# Swaps in an antibody Fv against a Pedobacter AraC family regulator

The target was an AraC family transcriptional regulator from Pedobacter.

Target sequence: MKSVWDHITALHDHVLSHLDDRLSLTDLAKKFNISASTMRKQFQKQYHISLYRFIQQNRMEKALLLLREGKLTIGEVGVAVGYFEPANFTNAFIKYYGLSPKHANEIRLPNSAQAS

Starting Fv, numbered sequentially along each chain: VH: QVQLQQSDAELVKPGASVKISCKASGYDFTIDRMHWVKQKPEQGLEWIGYIFPRYDITKYNEKFKGKATLTADKSSSTAYMQLNSLTSEDSAVYFCKMESFYYWGQGTTLTVSS VL: DIVMTQSQKFMSTSLGNRVSVTCKASQNVYNELAWFQQKPGQSPKTLIYSADTLHSGVPDRFTGSGSGTDFTLTINNVQSEDLAEYFCQQNDDANLTFGGGTKLEIK

Backbone model:
């Protein structure tokens, strides 16, 4: 029988492997059989960041890497990280990095101190 | 056990500079923006700016451009705010705060006195 | 800049009562709204983030509601330790702005 901790660990891993999905908090709560309130509170307790912010950070980090690869349009990158309206992606990217996606090459990547 | 520990209170003369530190522990401080906030007695909270250590991005409230300089040392998980050309109007309590983790430092009192 | 307005600067109540603190944003900030408590002589403490989500360790007698431009912090069953000033903050555009504060007295 899984604990709330185990459910939240599974949620964390699910988010990281499904950044291109909608990832609505209501749907995630149903998927992991916990209330939305418990999900948000326990995630913050366990990972010291809100679930919403965790999703945002990981989407933006993936978006930056995809933009710097140069193989996708800005709109395609947005879809790849779960933004299905191009304006929403652009606004989120600007809010997170302070620059438009057009200027992604100006954002310095962390030196080999990759998040592990 | 996320914690932001700020440097001790400072008493300085007008015209000087001061550097206030904010050491983070209990999380990877590079993945979140660190904000700095000013509070004078009987006054509200005033946003100074942020640093995003992972990407070395800073942003400043226009009022504080030229007054404040924000830096970070990733190896020590410490954010810094330098305040220049101090006047009595800079006397306040200064806080660091995390954007996404929602924790505040304990505050650093700066007194600028002749 | 996004202006955050707390129309009540001062509120007075009795132990066990319910009080509501309001905050209005000058433009849509979605759910990017936090509430802080600051007790005399202390640093701010986060109560609510994302408009309605309790921060770790905060009693559930605090609740947050609203979205867009109109937000409310409700304190149920007010306790003596709730003597404090309460601020709202938005971070929708990363230029943080704060409400002017609402000071709660307990009589």
């Amino acid at each position: 029988m899984k604990s709330v901790w185990d459910h939240i660990t599974a949620l964390h891993d699910h988010v990281l492997s499904h950044l291109d999905d909608r990832l609505s908090l209501t749907d995630l709560a149903k998927k992991f059989n916990i209330s939305a309130s418990t999900m948000r509170k326990q995630f913050q307790k366990q990972y010291h960041i809100s679930l919403y912010r965790f999703i945002q950070q990981n989407r933006m980090e993936k978006a930056l890497l995809l933009l710097r690869e140069g193989k996708l349009t800005i709109g395609e990158v947005g879809v790849a990280v779960g933004y299905f309206e191009p304006a929403n992606f652009t606004n989120a990217f600007i809010k997170y990095y302070g620059l438009s996606p057009k200027h992604a090459n100006e954002i310095r990547l962390p030196n080999s101190a990759q998040a592990s | 056990q996320v914690q932001l520990q700020q440097s001790d209170a400072e008493l300085v003369k007008p015209g000087a500079s001061v550097k206030i530190s904010c050491k983070a522990s209990g999380y990877d401080f590079t993945i979140d923006r660190m904000h700095w906030v000013k509070q004078k007695p009987e006054q509200g909270l005033e946003w100074i700016g942020y640093i995003f250590p992972r990407y070395d991005i800073t942003k400043y409230n226009e009022k504080f451009k030229g007054k404040a300089t924000l830096t970070a040392d990733k190896s020590s998980s410490t954010a810094y705010m330098q305040l220049n050309s101090l006047t009595s109007e800079d006397s306040a309590v200064y806080f660091c705060k995390m954007e996404s983790f929602y924790y505040w430092g304990q505050g650093t009192t700066l007194t600028v006195s002749s | 800049d996004i202006v955050m307005t707390q129309s009540q600067k001062f509120m007075s109540t009795s132990l066990g009562n319910r009080v509501s603190v309001t905050c209005k944003a000058s433009q849509n900030v979605y759910n990017e709204l936090a509430w802080f408590q600051q007790k005399p002589g202390q640093s701010p403490k986060t109560l609510i983030y994302s408009a309605d989500t309790l921060h770790s360790g905060v009693p559930d007698r605090f609740t947050g509601s609203g979205s867009g431009t109109d937000f409310t912090l409700t304190i149920n069953n007010v306790q003596s330790e709730d003597l404090a000033e309460y601020f709202c903050q938005q971070n929708d555009d990363a230029n943080l702005t704060f409400g002017g504060g609402t000071k709660l007295e307990i009589k």

All structures and binding effects described here were predicted, and none was measured.

## Light T53F

In the first trial, light T53 of CDR-L2 only grazed target R40. Introduced into the starting design, T53F produced a predicted gain in binding and became the reference, the best design so far. The pose shifted, and the ring lay against target R40, K41 and Q44, probably covering the nonpolar stems of these helical residues better than threonine could.

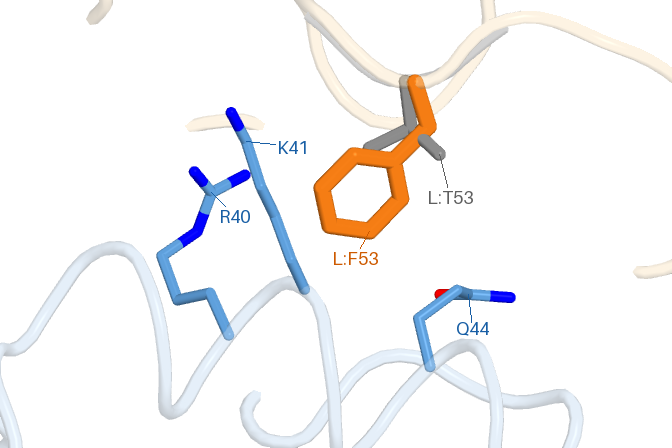
Light T53F by target R40, K41 and Q44, with the old binder overlaid on the new pose (old side chain gray, new orange, target blue). The close-ups each come from a single predicted structure, whose polar contacts are dashed; the description keeps to bonds found in a majority of the models.

## Heavy R33F + Y55L + light F53E + D92W

Heavy R33 hydrogen-bonded to target Y96's backbone, and heavy Y55 nestled among target L64, Y97, I107 and P110. Light F53 covered its helix, while light D92 bonded to target Y52 and K95. Predicted affinity fell far below the reference. No reliable pose emerged, and no single swap could be blamed.

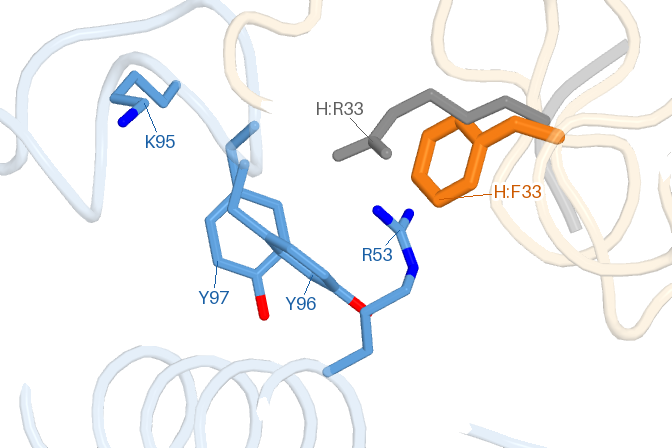
Heavy R33F, overlaid on the earlier pose, with target R53, K95, Y96 and Y97.

## Heavy R54P + E99P + light S50G + D92E

Heavy R54 rested on target P110, and light S50 made a backbone hydrogen bond with target R40. Heavy E99 and light D92 formed salt bridges with target R53 and K95, respectively. Against the reference, the variant was computed to be far worse and could not be placed confidently. Two prolines and a glycine may have disturbed the loops.

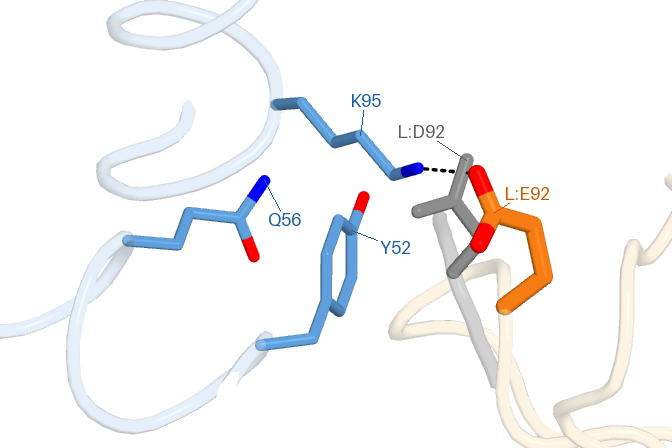
Light D92E with target Y52, Q56 and K95.

## Heavy Y55I + light Y30Q

Heavy Y55 occupied the hydrophobic patch around target Y97, and light Y30 leaned on target Y52. Together, the swaps produced a large predicted loss in binding, with no dependable pose. Giving up two broad aromatic faces was a plausible cause.

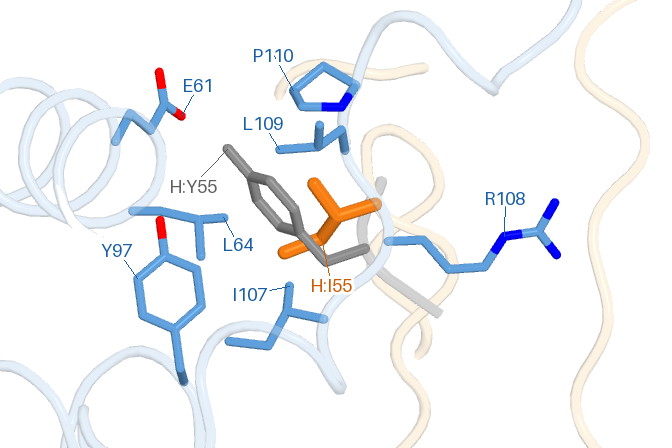
Heavy Y55I with target residues including L64, Y97, I107 and P110.

## Heavy R33K + Y50W

Heavy R33 engaged target Y96 but lay near the like charge of target R53. Heavy Y50 skimmed target Y96, Y97 and G98. Predicted affinity improved, and the pair entered the reference. Heavy K33 bonded to the backbone of target K95 and Y96, while heavy W50 settled on target Y97 and G98. Less repulsion, a larger ring or both may have helped.

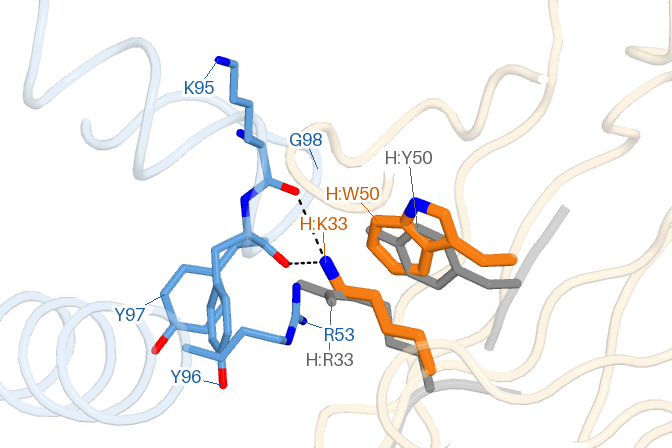
Heavy R33K + Y50W with target R53, K95, Y96, Y97 and G98.

## Heavy W50I + light Y49Q + S50H + F53T

Heavy W50 covered target Y97 and G98, while light Y49, S50 and F53 lined the helix bearing target R40 and Q44. The variant was modelled as worse than the reference. In a shifted pose, light Q49 kept a hydrogen bond to target Q44, and light H50 bonded to target S50 and R53. Heavy I50 and light T53 made little or no contact, suggesting that new polar bonds could not replace the lost packing.

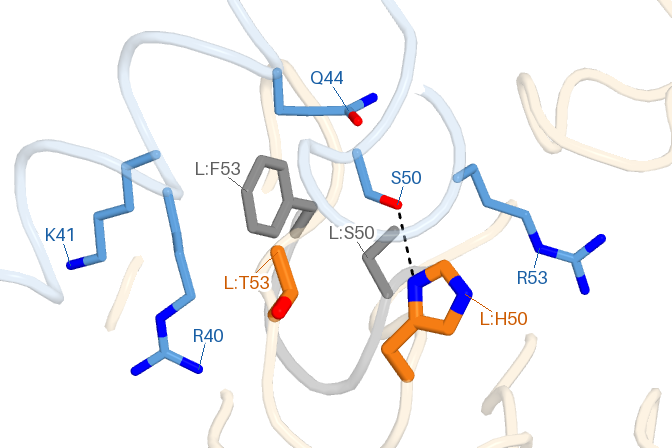
Light S50H + F53T with target R40, K41, Q44, S50 and R53.

## Heavy Y55I + light D52Y

Heavy Y55 filled its hydrophobic patch, and light D52 formed a salt bridge with target R40. These swaps caused a large predicted loss in binding and left the pose uncertain. All three variants lacking heavy Y55 had now fared similarly, implicating the ring, although each carried other swaps.

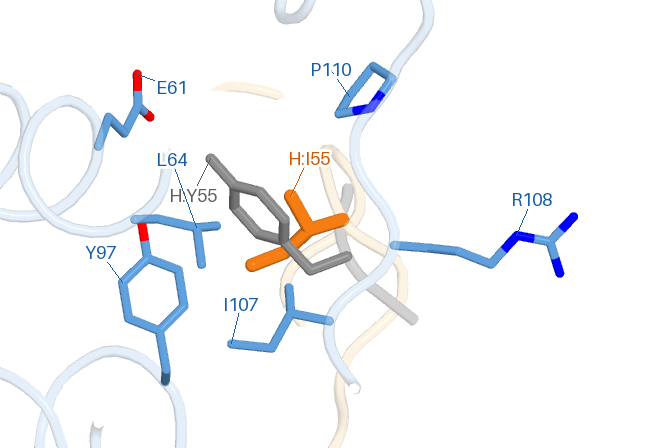
Heavy Y55I amid target E61, L64, Y97, I107, R108 and P110.

## Light N91E

Light N91, in CDR-L3, made a backbone hydrogen bond with target R53. Predicted affinity stayed about level with the reference, and the swap was not kept. The glutamate formed a salt bridge with target R53 and a backbone hydrogen bond with target K95. The cost of stripping water from the charges may have offset these contacts.

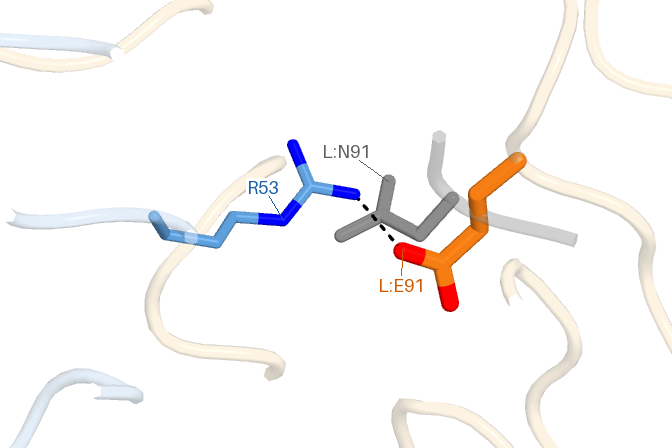
Light N91E beside target R53.

## Light Y49I + A94N

Light Y49, a framework residue, lay against target Q44 and hydrogen-bonded to it. Light A94 touched target K95. The pair was computed to bind better than the reference and was carried forward. Light I49 retained the packing, while light N94 made only glancing contacts. Nearby, light S50 took up a bond to target Q44, and light F53 traded target R40 for K45, so a better-seated CDR-L2 may have contributed.

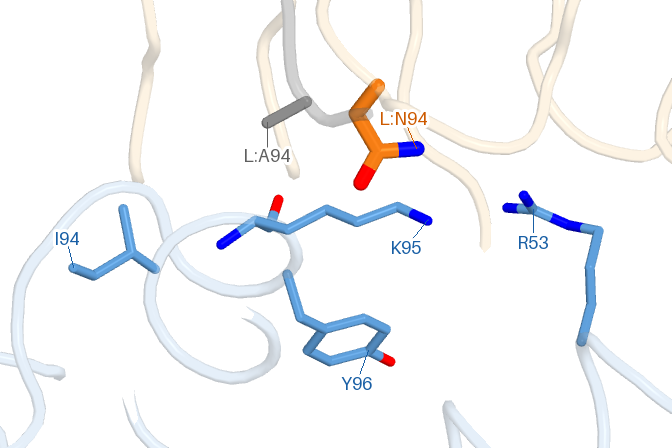
Light A94N with target R53, I94, K95 and Y96.

## Light Y30H

Light Y30, in CDR-L1, rested on target Y52. Introduced into the reference, histidine produced no net change in predicted binding and was set aside. It retained the contact, suggesting that a smaller ring sufficed.

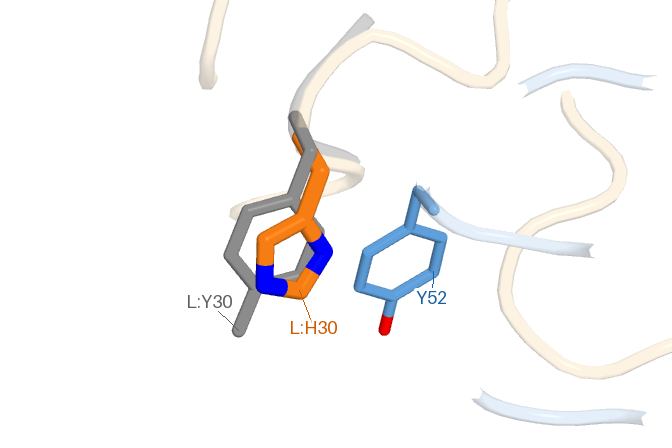
Light Y30H beside target Y52.

## Light N91E with I49 and N94 present

Light N91 still made its backbone bond with target R53. Predicted affinity declined from the reference, which was retained. This time the glutamate scarcely reached target R53, so its charge may have lacked a partner. The same swap evidently depended on its surroundings.

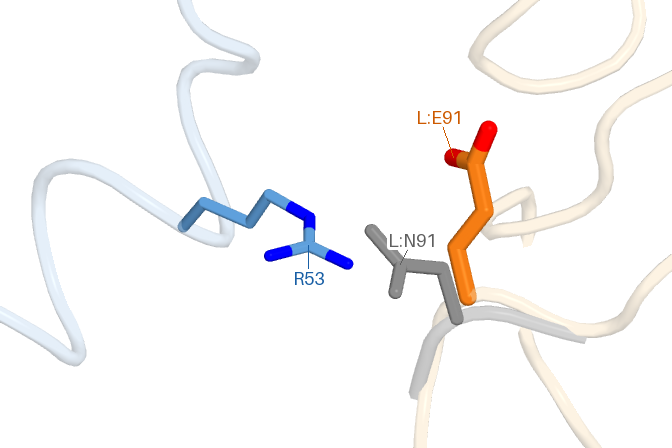
Light N91E near target R53.

## Heavy E99T + Y102N + light Y30H + N91E

Heavy E99 formed a salt bridge with target R53, which light N91 also contacted. Light Y30 rested on target Y52, and heavy Y102 had no steady contact. The combination was predicted to bind better and became the reference.

Heavy T99 lay against target R53, and light H30 added a hydrogen bond to target Y52. Light E91 remained marginal, and heavy N102 made no lasting contact. Neither light swap had helped alone. Removing heavy E99 perhaps made a nearby glutamate easier to accommodate, but no trial separated these effects.

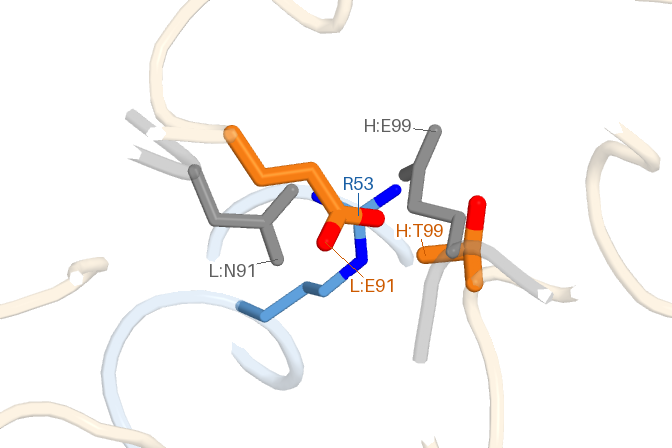
Heavy E99T + light N91E around target R53.

## Heavy F101V

Heavy F101, in CDR-H3, lay against target H48, a loop residue. Valine produced no net change in predicted binding and was not adopted. It made no steady contact, implying that the ring had contributed little.

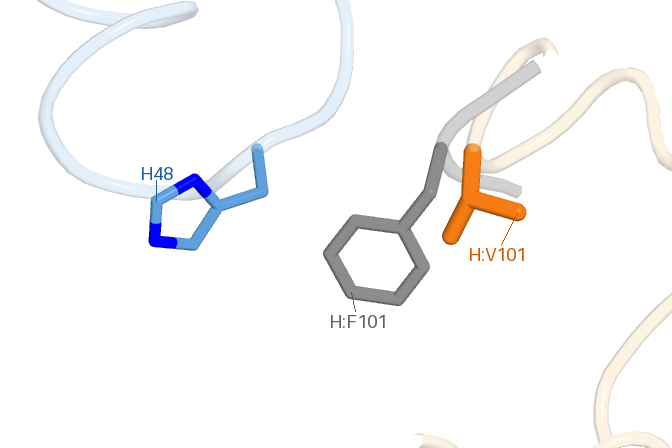
Heavy F101V near target H48.

## Light E32L

Light E32, in CDR-L1, hydrogen-bonded to target S50 and rested on target Y52. Predicted affinity dropped steeply from the reference. Leucine preserved the packing but could not make the bond, and light N31 and S50 lost their contacts with target R40. The carboxylate probably helped position this side of the interface.

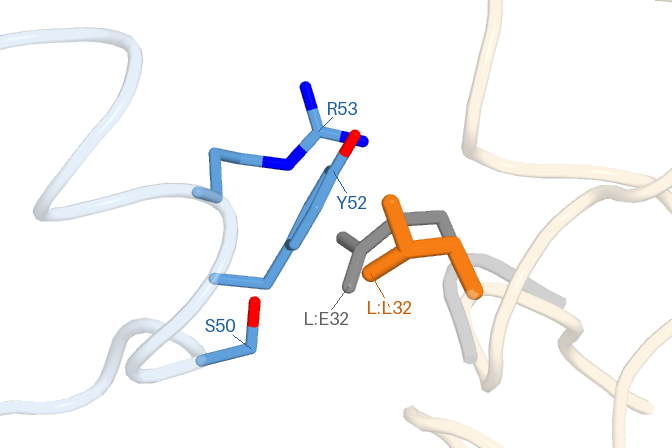
Light E32L with target S50, Y52 and R53.

## Heavy F101L

The ring of heavy F101 still met target H48. The leucine variant was computed to be about equivalent to the reference, which stayed unchanged. Leucine only brushed the histidine, again suggesting a dispensable contact.

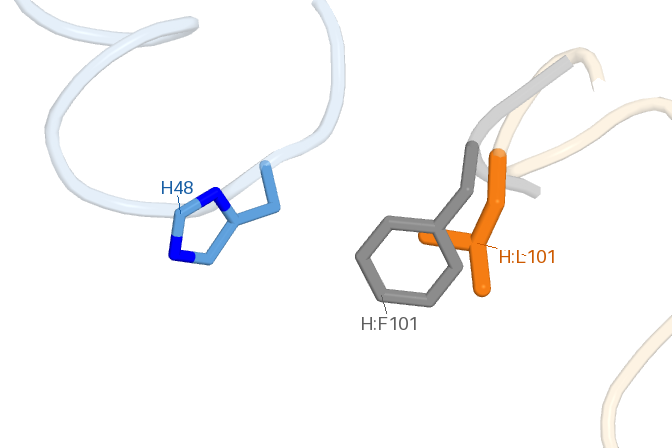
Heavy F101L near target H48.

## Light N95I

Light N95, in CDR-L3, had no steady contact with the target. Isoleucine produced a predicted gain in binding and joined the reference. It made no lasting contact either, although light N94 now packed against target K95, and heavy K33 against target Y96. Its own contacts did not explain the gain, which may have come through loop shape.

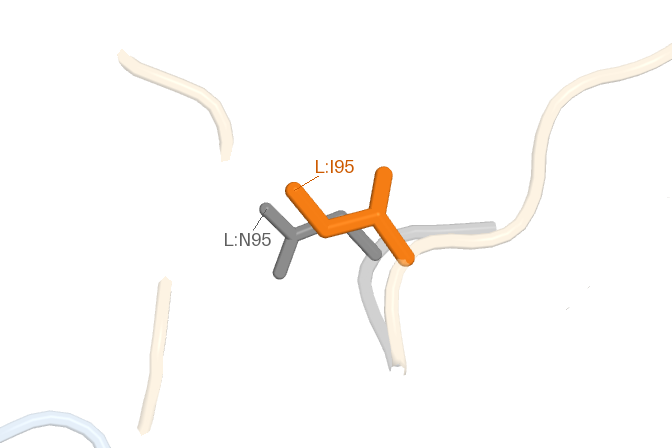
Light N95I, with no target residue near enough to draw.

## Light H30W + F53D

Light H30 rested on target Y52, and light F53 covered target K41, Q44 and K45. Predicted affinity fell far below the reference. The pose shifted, light W30 lost contact, and heavy D32 lost its salt bridge with target R53. Light D53 paired with target R40, but that apparently could not compensate for the two lost ring contacts.

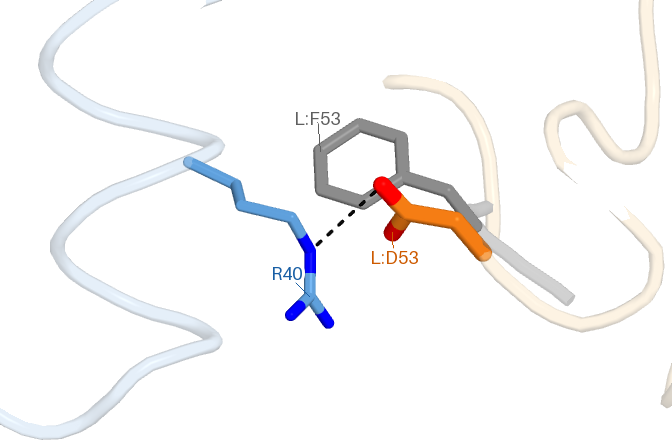
Light F53D beside target R40, with the old binder overlaid on the new pose.

## The final design and what the target favored

The best design carried heavy R33K + Y50W + E99T + Y102N and light Y30H + Y49I + T53F + N91E + A94N + N95I. It was predicted to bind far better than the start, with a confidently modelled interface.

Final sequence: VH: QVQLQQSDAELVKPGASVKISCKASGYDFTIDKMHWVKQKPEQGLEWIGWIFPRYDITKYNEKFKGKATLTADKSSSTAYMQLNSLTSEDSAVYFCKMTSFNYWGQGTTLTVSS VL: DIVMTQSQKFMSTSLGNRVSVTCKASQNVHNELAWFQQKPGQSPKTLIISADFLHSGVPDRFTGSGSGTDFTLTINNVQSEDLAEYFCQQEDDNILTFGGGTKLEIK

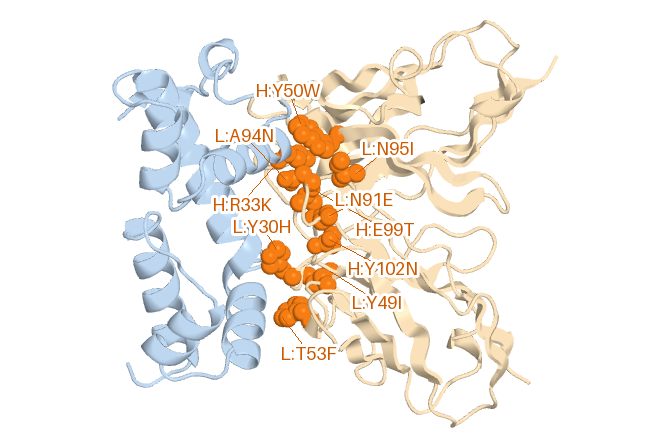
The final complex, with the target pale blue, the binder pale orange and side chains changed from the start as orange spheres.

The predictions favored aromatic cover on two surfaces. Heavy W50, F52 and Y55, assisted by I57, covered the patch around target Y96, Y97, I107 and P110. Light F53 and the nonpolar I49 met the helix around target Q44. Elsewhere, either tyrosine or histidine at light 30 suited target Y52.

Among polar residues, the clearest preference was for light E32, bonded to target S50. The favored design also paired light D52 with target R40, heavy D32 with target R53 and heavy R54 with target E61, while heavy K33 bonded to target Y96's backbone. Away from direct contact, isoleucine was favored at light 95, and heavy 101 tolerated smaller hydrophobic residues.

The predictions argued against leucine at light 32 and, less directly because swaps came in groups, against aliphatic residues at heavy 55 or acids at light 53. Although this face of the target was rich in basic residues, an added salt bridge did not by itself ensure better predicted binding.